# Editing a minibinder against a DUF1993 protein

The target is a DUF1993 domain-containing protein from the fungal order Sordariales, and the sequence here may be just one domain of it. Its site combines a helical surface, bearing hydrophobic and charged side chains, with several surrounding loops.

Target sequence: MPVTLHSASIGLFVKSLLALKRILKKAQSHPGIDVASLPSARLHDDMLPLSFQVQMASNFSKKFVERAIPSKGPFPVWEDNETTIEELLARIEKTLELLERVEAKDLDGEEERVIELPMGRTESVTLEVKGYALGWVVPQVFFHVSIAYAILRSKGVPLGKKDFSSEFMEPVVLEVNERSSA

The starting design is a 69-residue helical minibinder: SEDEMAERVKKEARELLAEAKKAAEAGESFDQIRNDLEDVREAGLILTGQNFEQVEALVAEAQEFIRQQ

A model of the two together, with the target as the first chain:
């Protein structure tokens, strides 16, 4: 099937949030991990904690829907107040439910529509929806999920690359084959 | 410059707290103020060091005021 704006935006946000859910669940169930300390954990004193990374991945995904598909919003502002892994998982589920309501037809033909992106209250930039998706939101979501991964790994959760990448890779595998030995 | 952007964003956050106080006194909705605070926080995410910390603190202060109303 063709690559669509939906698959390159909503689809990537969903996979990113599923990857985020997977690594949080792995942290939650791993023996010897102080789970209660994880939401406040950070890589450095002047960096923001795991809870913030989850909240921003959620917020960027939700804001994409509001800005790119105004007819689906506006949505209420969600407080950024989670203090437990369970609360963070619930936020991810809430975000996934919102994203599931977006269909490809909501974005088909919208690729080059120009929108305004606020930069605070008094400044803004204008850009096409596809540019907002691919140049702004996708990198921001990936950044925050990657930092969440790094925080959890630094705390001893036994994460590997598959724990991040499988949500992206597994759905696109058509066939698993044996190979001839060289 | 980053310092110029930081001063603008801090000023906007302070203004939003003042507007929230006026809205509380007048019994008006906080909805637009909440949305503006998210936009200010998003702009602040590209700041570094003390500029980032100061913007985050100002936004959090305004959000807390609204929550307590």
């Amino acid at each position: 099937m063709p690559v669509t704006l939906h698959s390159a935006s909503i689809g990537l946000f969903v996979k990113s949030l599923l990857a985020l859910k997977r690594i949080l669940k792995k942290a939650q169930s791993h023996p010897g991990i102080d789970v209660a300390s994880l939401p406040s954990a950070r890589l450095h004193d002047d960096m923001l904690p795991l809870s913030f990374q989850v909240q921003m991945a959620s917020n960027f995904s939700k804001k994409f829907v509001e800005r790119a598909i105004p007819s689906k919003g506006p949505f209420p502002v969600w407080e950024d107040n989670e203090t437990t892994i369970e609360e963070l998982l619930a936020r991810i589920e809430k975000t996934l439910e919102l994203l599931e309501r977006v269909e490809a037809k909501d974005l088909d033909g919208e690729e080059e529509r120009v929108i305004e992106l606020p930069m605070g209250r008094t400044e803004s930039v204008t850009l096409e929806v596809k540019g907002y998706a691919l140049g702004w939101v996708v990198p921001q979501v990936f950044f925050h999920v990657s930092i969440a991964y790094a925080i959890l790994r630094s705390k001893g959760v036994p994460l590997g690359k598959k724990d991040f990448s499988s949500e992206f890779m597994e759905p696109v595998v058509l066939e698993v084959n044996e190979r001839s030995s060289a | 410059s980053e310092d110029e952007m930081a001063e603008r964003v801090k000023k906007e956050a302070r203004e939003l707290l003042a507007e929230a106080k006026k809205a509380a006194e007048a019994g008006e909705s906080f909805d637009q103020i909440r949305n503006d605070l998210e936009d200010v926080r998003e702009a602040g995410l590209i700041l570094t060091g003390q500029n980032f910390e100061q913007v985050e603190a100002l936004v959090a202060e305004a959000q807390e005021f609204i929550r307590q109303q």

Every structure and outcome below comes from computation, and none is a laboratory measurement.

At the start, binder helix 1 lies against the target loop around R121. Helix 2 crosses target F60, K63 and R67, while helix 3 reaches target L48. Each step edits the current lead, the best design so far. Residues belong to the binder unless marked as the target's.

## Step 1: E12Q and E19W

What happens when two helix 1 glutamates become glutamine and tryptophan?

Result: The pair is predicted to be tolerated, with no real gain, so the start remains the current lead. Q12 keeps hydrogen bonds to target R121 and T122, though not to the latter's backbone. W19 packs against target R121 where E19 forms a salt bridge, suggesting that neutral contacts can stand in here.

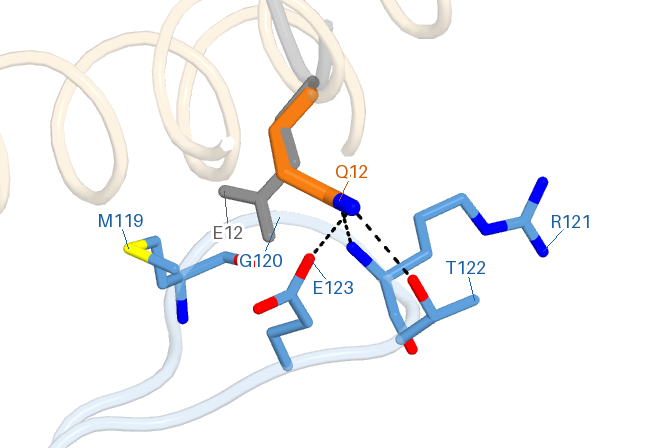
E12Q beside target M119 to E123, with the old binder laid onto the new pose, the old side chain gray, the new one orange and target residues blue. The close-ups each come from a single predicted structure, whose polar contacts are dashed; the text follows the consensus of the predictions, so the two can differ.

## Step 2: V40H and F52W

How do larger side chains fare on helices 2 and 3?

Result: The predicted effect is neutral, and neither edit is kept. H40, like the valine, only grazes target G120 and R121. W52 still meets target L48 and adds target F52, but D36 loses its salt bridge to target R121. Gains and losses may cancel.

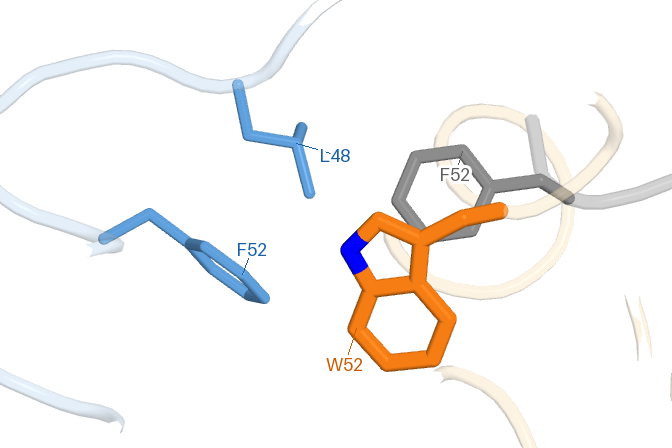
Binder edit F52W beside target L48 and F52.

## Step 3: N35R

What does arginine do in place of a helix 2 asparagine?

Result: N35R is computed to be favorable and joins the current lead. Asparagine hardly reaches target K63 and V77. Arginine forms a salt bridge with target E66, rests against target P74 and hydrogen-bonds to the backbone of target F75. Its reach and charge plausibly outweigh the lost bridge between D39 and target K63.

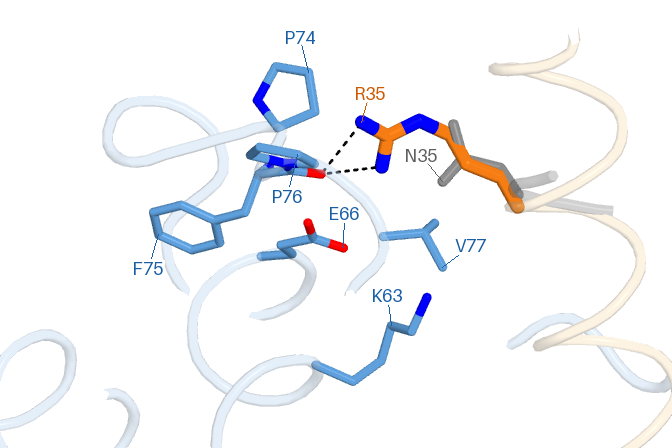
N35R with target K63, E66 and P74 to V77.

## Step 4: E12Y

What if the glutamate at position 12 becomes tyrosine?

Result: This variant is predicted to bind far worse and is dropped. Tyrosine still lies against target G120 and R121, but the hydrogen bonds to target R121 and T122 disappear, and the pose shifts. Since glutamine retains much of that bonding in step 1, a well-placed acceptor probably matters more than charge.

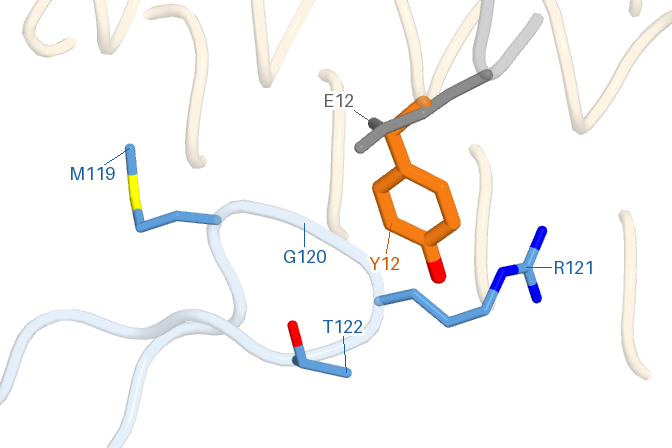
E12Y beside target M119 to T122.

## Step 5: F52Q and E53L

How does helix 3 respond when neighboring positions trade polar and hydrophobic character?

Result: The pair is predicted to be advantageous, and both edits carry forward. Q52 maintains contact with target L48. E53 sits near the similarly negative target D46, whereas L53 packs against target D46 and L48. Relief of repulsion is a reasonable explanation, although neither edit is tested alone.

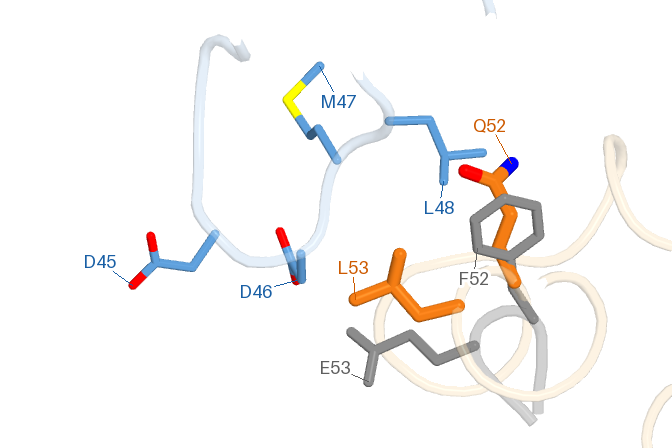
E53L and F52Q beside target D45 to L48.

## Step 6: E42R

What follows from reversing a charge on helix 2?

Result: E42R is expected to hurt, so glutamate stays. Both side chains lean on target F60, but glutamate also pairs with target R67. Arginine replaces that salt bridge with positive charge close to target K63 and R67, which likely repel it.

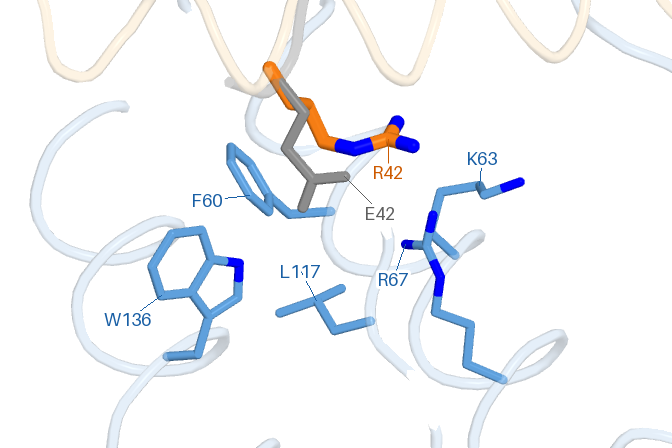
E42R among target F60, K63, R67 and W136.

## Step 7: V40N and E42W

How do asparagine and tryptophan fare together on helix 2?

Result: The predicted effect is strongly negative, and both are discarded. N40 makes no lasting target contact. W42 nestles among target F60, L117, M119 and W136 but gives up the salt bridge to target R67. Extra packing apparently fails to compensate, though either edit could contribute.

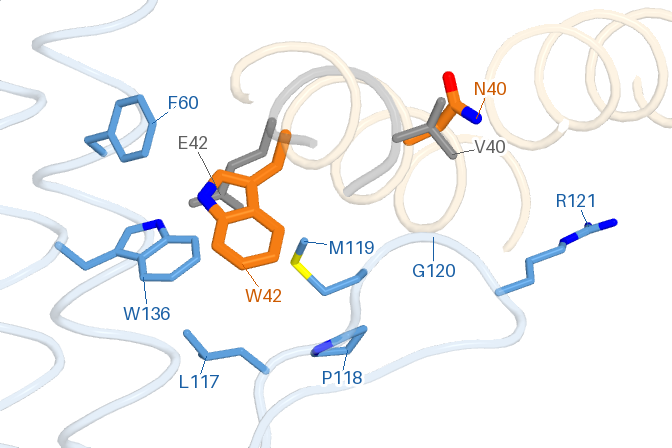
E42W and V40N with target F60, L117 to R121 and W136.

## Step 8: D39Y

What happens when a helix 2 aspartate becomes tyrosine?

Result: D39Y is predicted to be highly damaging and is not kept. Aspartate forms salt bridges with target K63 and R67, while tyrosine offers only packing against target P118 and G120. This positive patch seems to prefer an acidic partner.

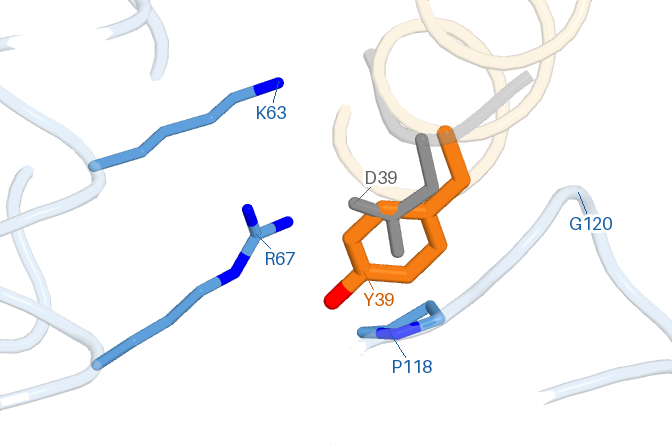
D39Y with target K63, R67, P118 and G120.

## Step 9: L16Y and Q52V

What comes of tyrosine on helix 1 combined with valine on helix 3?

Result: The combination is computed to be unfavorable, leaving the current lead in place. Y16 adds a hydrogen bond to its packing with target R121, but the shorter V52 scarcely reaches target L48. E12 also loses its hydrogen bonds to target T122. The two edits' effects cannot be separated.

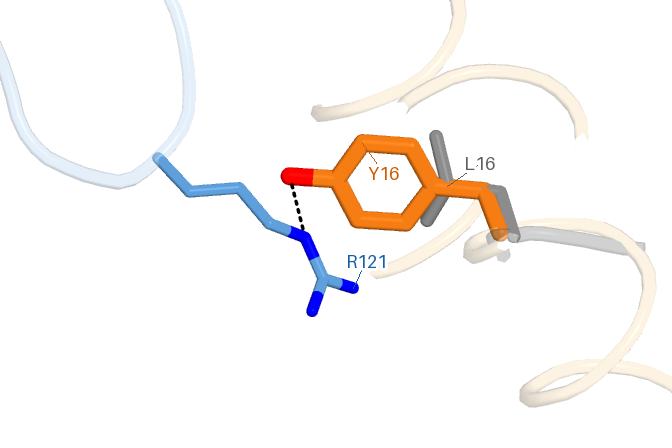
L16Y beside target R121.

## Step 10: Q52W

How does tryptophan at position 52 fare with leucine now next door?

Result: The design is predicted to bind far worse, so Q52 remains. Both side chains touch target L48, but with tryptophan, L53 loses that contact and L45 loses target M56. Tryptophan is tolerated in step 2, before L53 arrives, so the cost may depend on its neighbors.

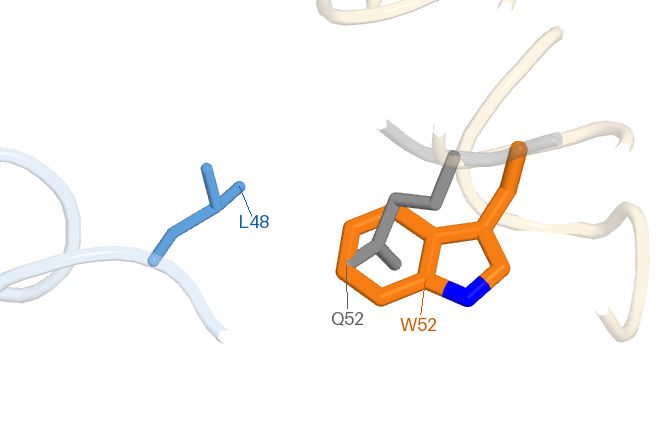
Q52W beside target L48.

## Step 11: L45T

What if a helix 2 leucine becomes the smaller, more polar threonine?

Result: L45T is expected to help and enters the current lead. Threonine keeps leucine's contacts with target F52 and M56 while giving up target F60. New hydrogen bonds link R41 to target Q55 and Q63 to target D80, perhaps because a smaller side chain lets the surfaces settle together.

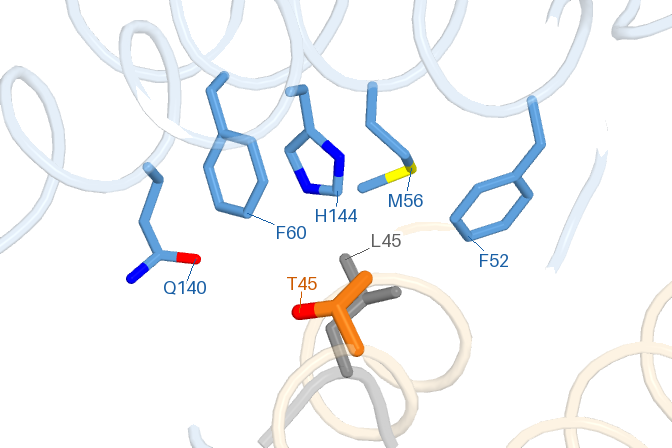
L45T with target F52, M56, F60, Q140 and H144.

## Step 12: V40M

What does a longer hydrophobic side chain do at position 40?

Result: The predicted effect is negative, and valine stays. In the current lead V40 rests on target G120. Methionine meets target R121 instead, while D36 stops packing against that arginine, which suggests competition for space.

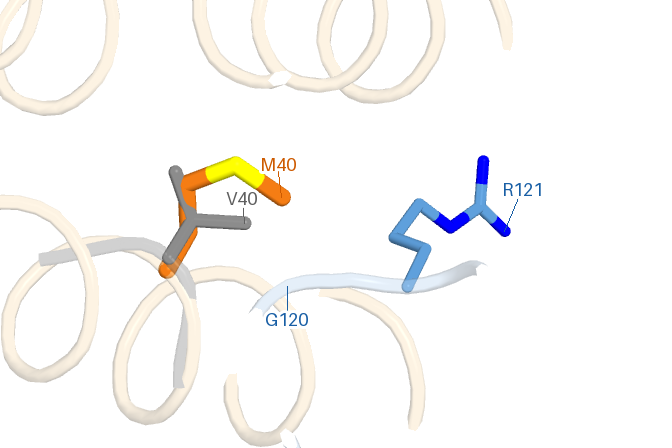
V40M beside target G120 and R121.

## Step 13: E42I

How does isoleucine compare with glutamate at position 42?

Result: E42I is computed to be unfavorable and is set aside. Isoleucine contacts target F60 and K63, but it cannot reproduce glutamate's salt bridge to target R67 or hydrogen bond to target W136. Those polar losses are the likely cost.

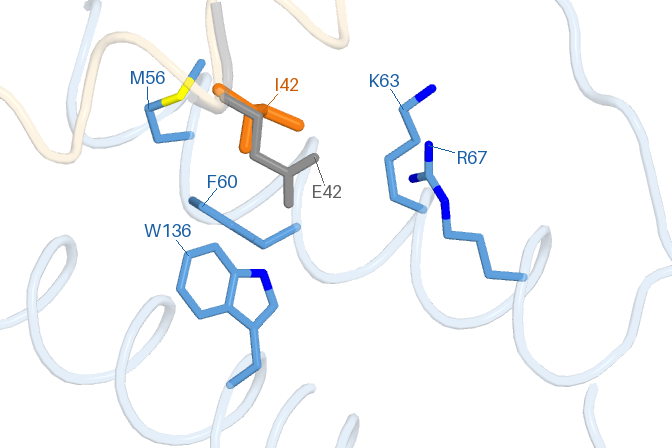
E42I among target F60, K63, R67 and W136.

## Step 14: L16Q

What happens when a helix 1 leucine turns polar?

Result: L16Q is expected to hurt badly, so leucine is retained. L16 packs against target R121, which glutamine only brushes. R8 and E12 also lose backbone hydrogen bonds to that target loop, so leucine may help hold the arrangement together.

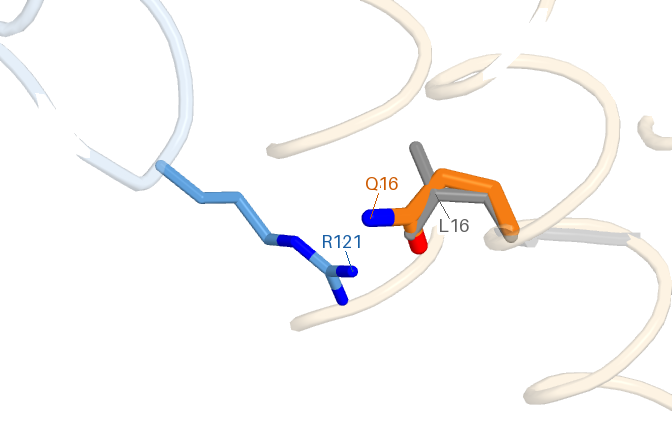
L16Q beside target R121.

## Step 15: Q50R

What does an added positive charge do on helix 3?

Result: Q50R is predicted to be tolerated without benefit, and the current lead stands. Glutamine only skims target D46, and arginine finds no steady partner despite that nearby negative charge.

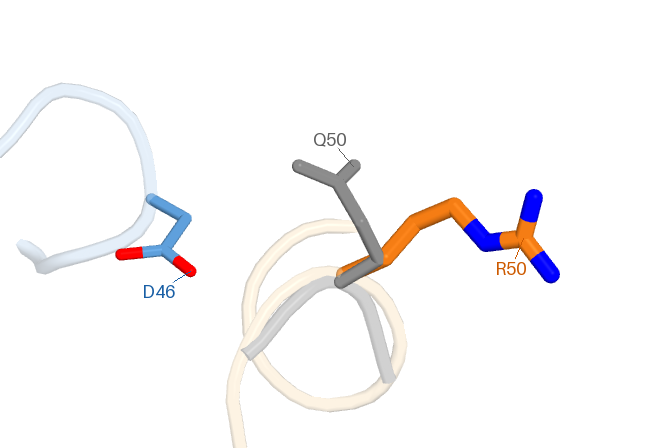
Q50R near target D46.

## Step 16: K22E

How does a charge reversal on helix 1 play out?

Result: The variant is predicted to bind about as well and is not adopted. Neither lysine nor glutamate makes sustained contact with the target, which probably explains the indifference.

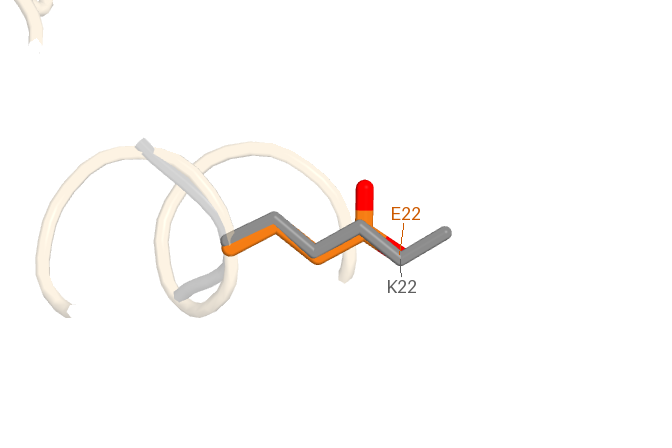
K22E, with no target residue close enough to draw.

## Step 17: E56A

What if a helix 3 glutamate is trimmed to alanine?

Result: The edit is computed to be neutral, and E56 stays. Glutamate touches target L48 and F52, while alanine keeps only the former. The charge and extra length appear to add little.

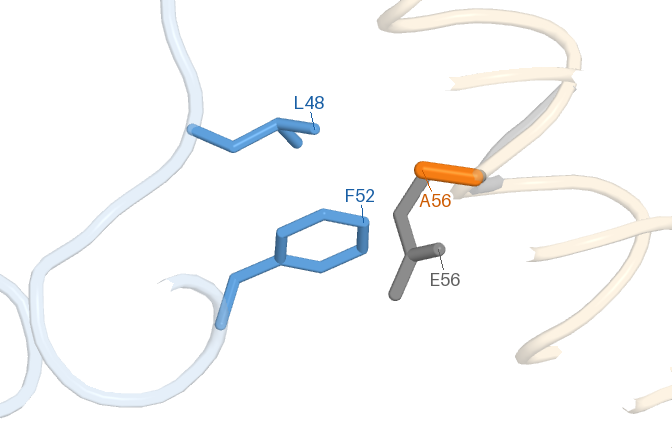
E56A beside target L48 and F52.

## Step 18: E42V and E56I

How do branched hydrophobic residues fare in place of two glutamates?

Result: The pair is predicted to be damaging and is dropped. I56 preserves packing with target L48 and F52. V42 keeps target F60 but loses the polar links to target R67 and W136. Step 13 points toward position 42 as the cause, without excluding a role for E56I.

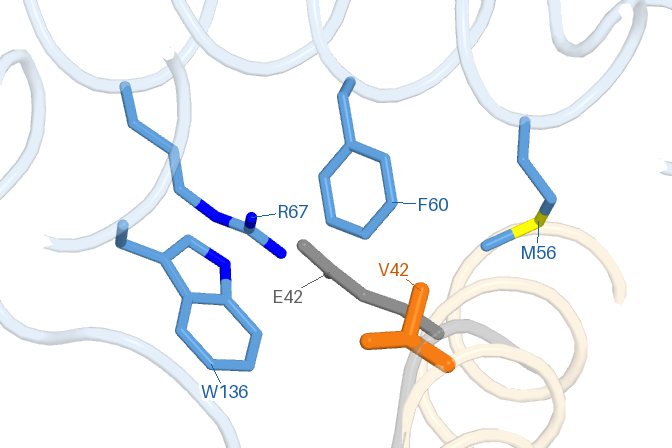
E42V among target M56, F60, R67 and W136.

## The design with N35R, L45T, F52Q and E53L

The best design overall comes from step 11: SEDEMAERVKKEARELLAEAKKAAEAGESFDQIRRDLEDVREAGTILTGQNQLQVEALVAEAQEFIRQQ

It is predicted to bind far better than the start, and its interface is modelled with confidence.

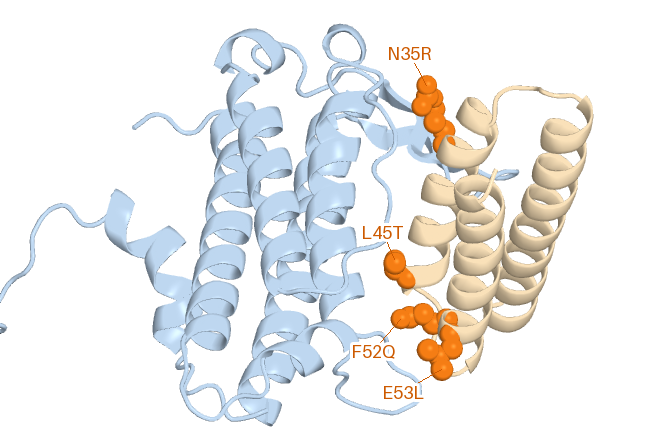
The whole final complex, with the target pale blue, the binder pale orange and side chains that differ from the start as orange spheres.

## What this target wants from a binder

On helix 2, the predictions favor acidic D39 and E42 facing the positive patch of target K63 and R67. They also prefer a compact threonine at 45, against target F52 and M56, and arginine at 35. That arginine's salt bridge is absent from the final model, where it rests on target V77, so its reach may matter as much as its charge.

On helix 1, they favor a hydrogen-bond acceptor at 12 for the target loop at R121 and T122, supported by leucine at 16. On helix 3, glutamine at 52 with leucine at 53 is the preferred pairing beside target D46 and L48. The single edits at 22, 50 and 56 make little predicted difference.

The predictions argue against removing the acids at 39 and 42, and against tyrosine at 12, glutamine at 16, methionine at 40 or tryptophan at 52 beside L53. At this site, added packing appears to be a poor trade for well-placed polar contacts at positions 39 and 42.